Redesigning a nanobody against a Flavobacterium plasmid stabilization protein

The target is a plasmid stabilization protein from Flavobacterium, or possibly one domain of it: MGLKIYWTDSAKIEVKSIYVFFKRETSAVVAKKFIKEITDQVKLLIDQPYLGKVDQQLIGSSREFRHLIYGNYKIIYWLNIDNDQVEIWDVFDCRQEPLKIKRTK

The starting binder is a nanobody: QVQLVESGGGLVQAGGSLRLSCAASGSSISYYNMGWYRQAPGKQRDFLAVIDIDGDTKYADSVKGRFTISRDNAKNTAYLQMNSLKVEDTAVYYCAASFFSPPEFAYWGQGTQVTVSS

The two are predicted to dock like this:
């Protein structure tokens, strides 16, 4: 039984915001290509769920978050193995606000 | 995640029209590219049309000019208007929702039958 990707609502909002930003700053073609590259990184987790490293900045949360890096972007995820899911919790530009990530309290 | 239910299929005479609906639940379609595909018995599933999150569309050559895809994000529904139907349009029609991904990673509906009689 294979893992499935689950995008949280906040992660979907962030990806759409990144798309809108790049579309405005460049073009829809460039923006779509860039976002596809990010989502392609996420799909690697279906077969390689431990590919990302444990995120040291999120140590102490109720979940063991991991991350992938693509360019300047960090993809925060959690392995919900009991439900066969890889949950994508955030996507953000590491240069802008590293503490922008919302955590579940 | 997103669940899709197609409706509006049925029996129609050649030259007629049908409008298919794809109602989504569990997530807003505003995040997804929405597409329509069809599969005749014994054949592979064929791409028909896609409308992206910006409202831009692309059509297969076989349906260009006859079919129109649209979306209503407020009603969380996508549509396929099918005009000038031909017997060869007979198939099960599927809606798909894609979050910036290829069709093989899309969410699919269960399909609705369209039968075009001569």
């Amino acid at each position: 039984m294979g893992l499935k990707i689950y995008w949280t609502d906040s992660a979907k909002i962030e990806v759409k915001s990144i798309y809108v930003f790049f579309k405005r700053e460049t073009s829809a073609v460039v923006a779509k290509k860039f976002i596809k590259e990010i989502t392609d990184q996420v799909k690697l987790l279906i077969d390689q769920p431990y590919l990302g490293k444990v995120d040291q900045q999120l140590i102490g949360s109720s979940r063991e978050f991991r991350h992938l890096i693509y360019g300047n972007y960090k993809i925060i995820y959690w392995l919900n193995i009991d439900n066969d899911q890889v949950e994508i919790w955030d996507v953000f530009d590491c240069r802008q606000e590293p503490l922008k990530i919302k955590r579940t309290k | 995640q997103v669940q899709l239910v197609e409706s509006g299929g049925g029996l129609v005479q050649a030259g007629g029209s049908l409008r298919l609906s794809c109602a989504a639940s569990g997530s807003s379609i505003s995040y997804y590219n929405m597409g329509w595909y069809r599969q005749a018995p014994g054949k592979q599933r064929d791409f028909l049309a896609v409308i992206d999150i910006d409202g831009d569309t692309k059509y297969a050559d076989s349906v260009k000019g006859r079919f129109t895809i649209s979306r209503d994000n407020a009603k969380n529904t996508a549509y396929l208007q099918m005009n000038s139907l031909k017997v060869e349009d007979t198939a099960v029609y599927y809606c798909a929702a894609s979050f910036f991904s290829p069709p093989e990673f899309a969410y699919w509906g269960q399909g609705t039958q369209v039968t075009v009689s001569s």

Residues are numbered sequentially along each chain, not by an antibody scheme. All structures and effects on binding here are computed, and none has been tested experimentally.

The nanobody sits on a largely helical, lysine-rich face. In CDR1, Ser27 and the backbone of Ser30 hydrogen-bond to target Lys12 and Lys16, while Tyr31 lies across both lysines and Ile13. In CDR2, Ile53 and Asp54 meet target Tyr19, and Asp52 and Asp54 form salt bridges with Lys32 and Lys23. In CDR3, Phe99 and Phe100 cover a patch including target Trp7, Val15 and Ile35, and Phe105 rests on Lys43 and Ile46. Each round changes the binder, starting from the best design so far, the incumbent.

Round 1. The Ser27Asn and Ser30Arg changes are predicted to hurt binding badly. Both CDR1 serines make hydrogen bonds to target lysines in the incumbent, but the variant has no reliable placement. Arginine may be repelled by Lys16, though the two changes cannot be judged separately. Both are dropped.

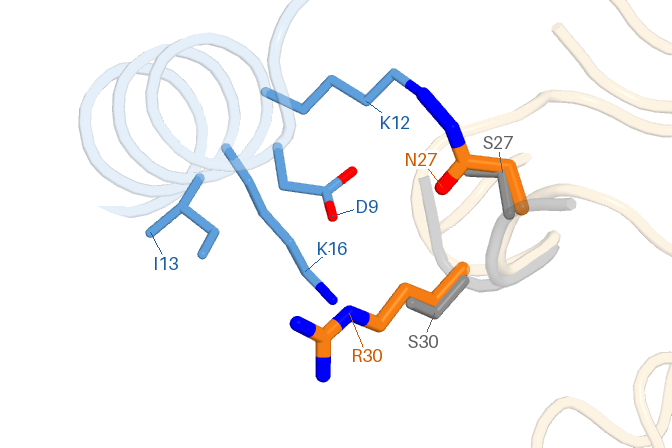
Ser27Asn and Ser30Arg near target Asp9, Lys12, Ile13 and Lys16, with old side chains gray, new ones orange and target residues blue. Throughout, dashed lines are the polar contacts of just the one model drawn; only those that persist from model to model count as bonds in the text.

Round 2. The Pro103Asp variant, built from the incumbent, is the stronger predicted binder and replaces it. Neither residue at this CDR3 position touches the target consistently, so contacts do not explain the gain. Added negative charge near a lysine-rich face, or a freer backbone, might contribute.

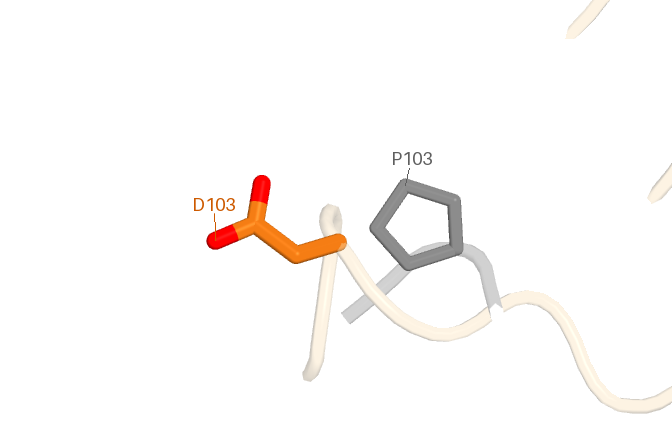
Pro103Asp, with no target residue close enough to be drawn.

Round 3. Ser27Thr with Asp54Glu gives a binder predicted to be far looser than the incumbent, which stays. Ser27 bonds to target Lys12, while Asp54 hydrogen-bonds to Tyr19 and pairs with Lys23 and Lys32. Glutamate keeps the charge but may reach too far for that arrangement. With the variant's position uncertain, this remains a guess.

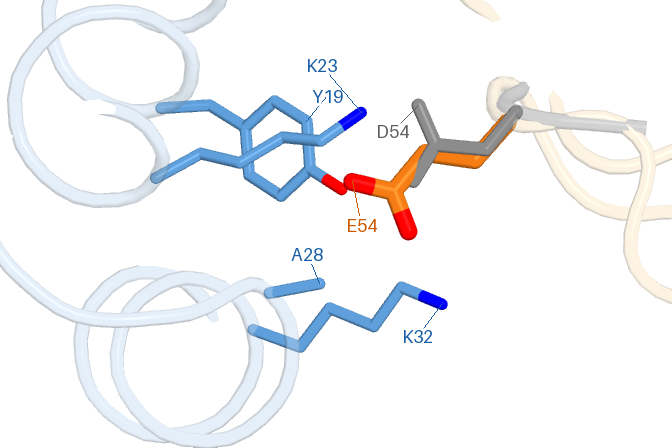
Asp54Glu, laid onto the earlier design's pose, near target Tyr19, Lys23 and Lys32.

Round 4. I'd call Ser30Asp, Tyr31Pro and Phe99Ser together a heavy predicted loss, and they are discarded. No convincing complex emerges. The variant gives up the ring lying on target Lys12, Ile13 and Lys16 and the ring on Trp7, Lys12 and Val15, probably sacrificing much buried surface. Proline may also disturb the neighboring backbone bond to Lys16.

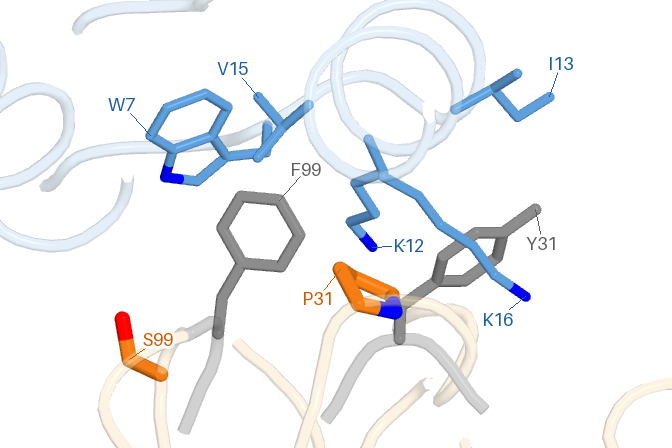
Tyr31Pro and Phe99Ser near target Trp7, Lys12, Ile13, Val15 and Lys16.

Round 5. If the binder is given Ile53Glu, Phe99Trp and Glu104Gln, it is expected to bind far worse. How it would dock is unclear. The changes put a charge against target Tyr19, enlarge the ring beside Trp7 and remove the charge that pairs with Lys43. Any of these could be costly, and none is kept.

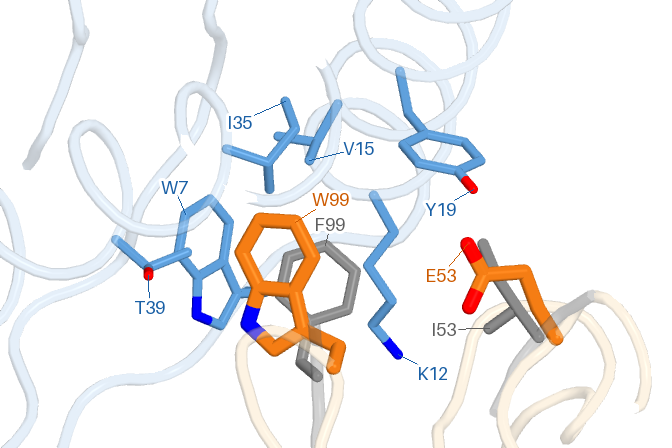
Phe99Trp and Ile53Glu, laid onto the earlier design's pose, near target Trp7, Lys12, Val15 and Tyr19.

Round 6. The Tyr31Ala and Ser101Met changes sharply weaken predicted binding and are dropped. The variant finds no dependable orientation. Ser101 has no lasting target contact to lose, whereas alanine cannot replace Tyr31 across target Lys12, Ile13 and Lys16. The missing ring is the likelier cause, though it is not tested alone.

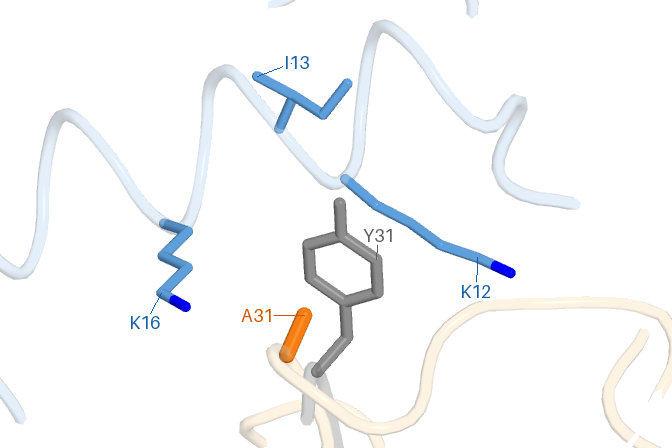
Tyr31Ala near target Lys12, Ile13 and Lys16.

Round 7. The variant with Tyr32Glu, Phe99Trp and Ser101Trp is expected to be a much weaker binder, so the incumbent stands. Its placement is unresolved. It replaces a CDR1 tyrosine that hydrogen-bonds to target Lys12 and puts two bulky rings close together in CDR3. Crowding near target Trp7 is plausible, but no single change can be blamed.

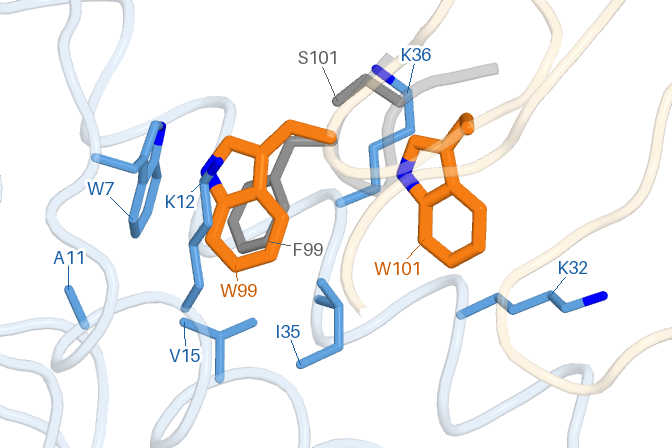
Phe99Trp and Ser101Trp near target Trp7, Lys12, Val15 and Ile35.

Round 8. Glu104Ile yields a binder modeled as looser than the incumbent and is set aside. In CDR3, glutamate both lies against target Lys43 and forms a salt bridge with it. Isoleucine keeps only the packing, which suggests that the charge matters here.

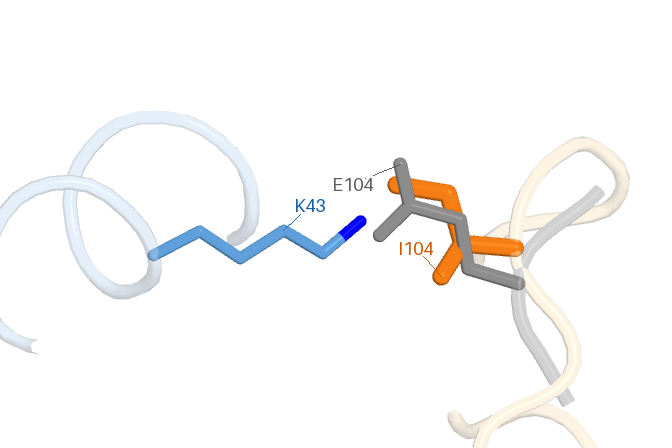
Glu104Ile beside target Lys43.

Round 9. I'd call Phe100Trp neutral for predicted binding, and Phe100 stays. Both rings cover target Val15, Tyr19 and Ile35, but tryptophan loses the contact with Lys16. The site seems to accept a larger aromatic without rewarding it.

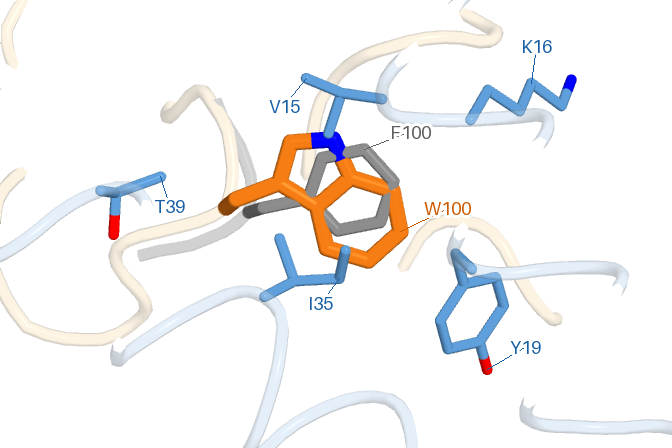
Phe100Trp near target Val15, Lys16, Tyr19 and Ile35.

Round 10. Given Tyr31Phe, Phe99Leu and Pro102Glu, the binder is predicted to bind better, and this variant becomes the incumbent. Phe31 keeps tyrosine's contacts with target Lys12, Ile13 and Lys16, so the hydroxyl looks dispensable. Leu99 holds Trp7 and Lys12 but releases Val15, while binder Phe100 gains Trp7 and Lys12. Glu102 grazes target Thr39 and Lys43, where proline made no steady contact. Repacking and added negative charge may both contribute.

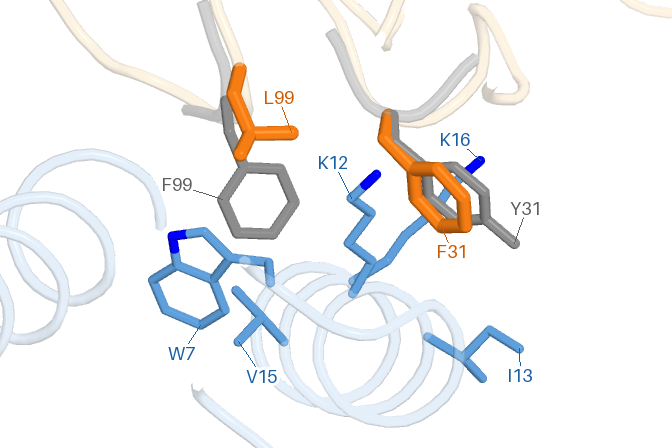
Tyr31Phe and Phe99Leu near target Trp7, Lys12, Ile13, Val15 and Lys16.

Round 11. The Ser30Thr and Ser101Trp changes help predicted binding greatly, and both are carried forward. Thr30 preserves the backbone bond to target Lys16. Ser101 rests only on Lys32, whereas Trp101 spreads across Trp7, Lys12, Val15, Ile35 and Thr39. Binder Phe100 moves from Trp7 and Lys12 to Lys16 and Tyr19, and Asp103 gains a salt bridge with Lys36. Burying this largely nonpolar patch probably drives the gain, though Ser101Trp is not isolated. The same change appears in round 7 beside Trp99, so its neighbors may determine whether it fits.

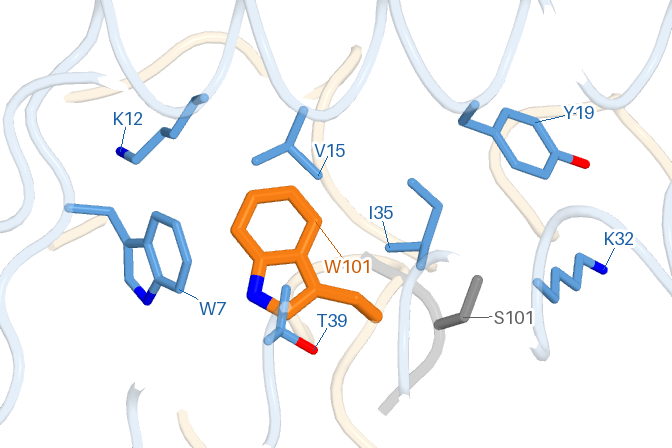
Ser101Trp near target Trp7, Lys12, Val15, Ile35 and Thr39.

Round 12. The Phe31Leu and Asp54Thr variant is by far the weaker predicted binder and is rejected. Leu31 touches the same target residues as the ring. Thr54 hydrogen-bonds to Lys23 but loses the salt bridge and the contacts with Tyr19. Binder Ile53 gains Lys16, but Asp52, Leu99 and Asp103 lose Lys32, Trp7 and Lys36, respectively. These losses suggest that Asp54 helps seat the whole binder, although Leu31 may share responsibility.

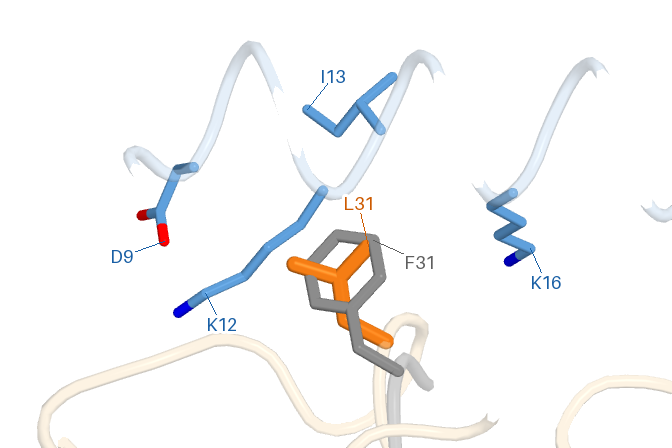
Phe31Leu near target Asp9, Lys12, Ile13 and Lys16.

Round 13. Asp54Trp with Phe100Val is expected to bind much more loosely than the incumbent, which remains. No trustworthy arrangement is found. Tryptophan cannot supply aspartate's charge toward target Lys23, and valine probably covers less of Val15, Lys16 and Tyr19 than phenylalanine does. Either could account for the result.

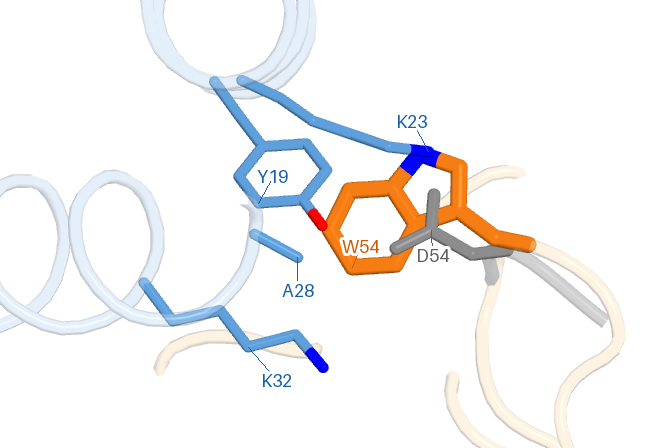
Asp54Trp, laid onto the earlier design's pose, near target Tyr19, Lys23 and Lys32.

Round 14. I'd call Ser27Pro a draw for predicted binding, so Ser27 is retained. Proline gives up the hydrogen bond to target Lys12 and only brushes Asp9 and Lys12. That bond apparently adds little in this design.

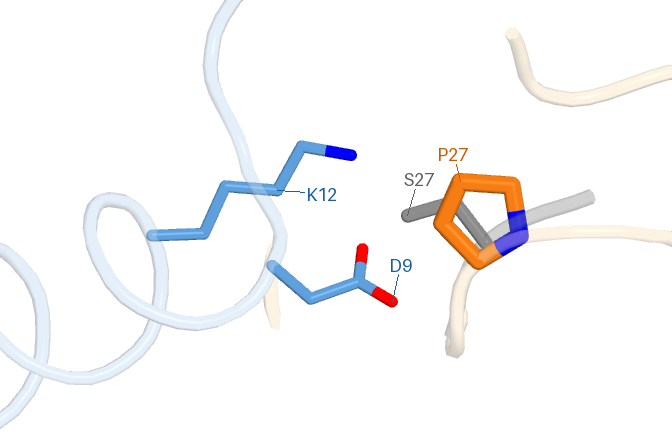
Ser27Pro near target Asp9 and Lys12.

Round 15. With Tyr32Phe, the binder is expected to bind about as well as before, and the incumbent is unchanged. Removing the hydroxyl ends the hydrogen bond to target Lys12 and leaves no persistent contact. Exposed hydrogen bonds often earn little, because water can take their place.

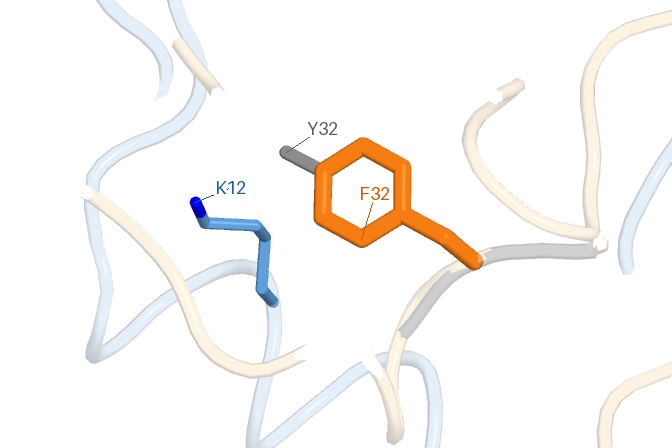
Tyr32Phe near target Lys12.

Round 16. The Ser27Thr, Ile53Leu and Leu99Phe changes are together neutral for predicted binding and are not adopted. Thr27 hydrogen-bonds to target Asp9 as well as Lys12, Leu53 adds Lys16 to its Tyr19 contact, and Phe99 matches leucine on Trp7 and Lys12. Binder Glu102 takes over Lys36 from Asp103, while Thr30 loses its bond to Lys16 and Trp101 leaves Lys12. Gains and losses may cancel. The tolerance of Thr27 here casts suspicion on Asp54Glu in round 3.

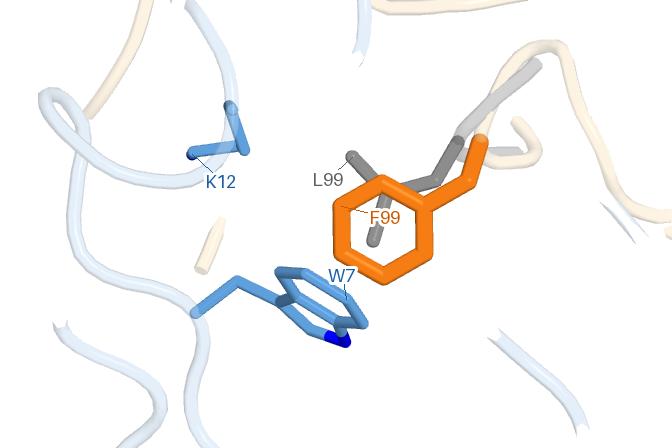
Leu99Phe near target Trp7 and Lys12.

The best design is the one from round 11, carrying Ser30Thr, Tyr31Phe, Phe99Leu, Ser101Trp, Pro102Glu and Pro103Asp. It has a confidently modeled interface and is predicted to bind far better than the start: QVQLVESGGGLVQAGGSLRLSCAASGSSITFYNMGWYRQAPGKQRDFLAVIDIDGDTKYADSVKGRFTISRDNAKNTAYLQMNSLKVEDTAVYYCAASLFWEDEFAYWGQGTQVTVSS

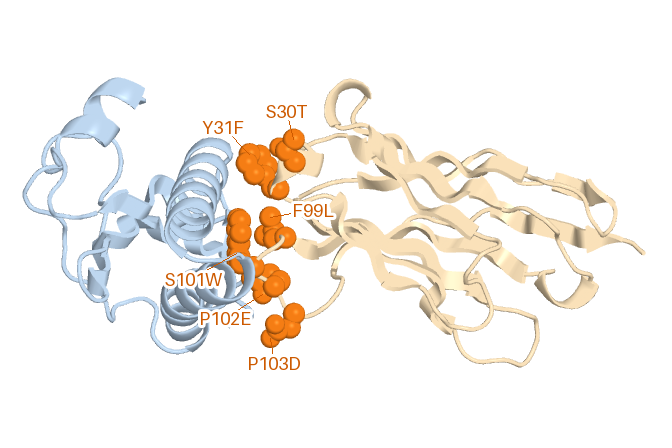
The final complex, with the target pale blue, the binder pale orange and side chains that differ from the start as orange spheres.

The predictions favor a hydrophobic center edged with acidic residues. At the center, they favor tryptophan at binder position 101 over target Trp7, Val15 and Ile35, an aromatic at 100 against Val15 and Tyr19, and leucine or phenylalanine at 99. Position 31 does best with a ring across target Lys12, Ile13 and Lys16, and 53 suits isoleucine or leucine against Tyr19. Around the edge, binder Asp52, Asp54, Glu102 and Asp103 meet target Lys32, Lys23, Lys43 and Lys36, respectively, while the side-chain hydrogen bonds from 27 and 32 each look expendable.

The predictions disfavor swapping Glu104 for a hydrophobic residue. They also argue against replacing Asp54, removing the ring at 31 or 100, and placing tryptophan at 99 or arginine at 30, although each of these is seen only alongside other changes.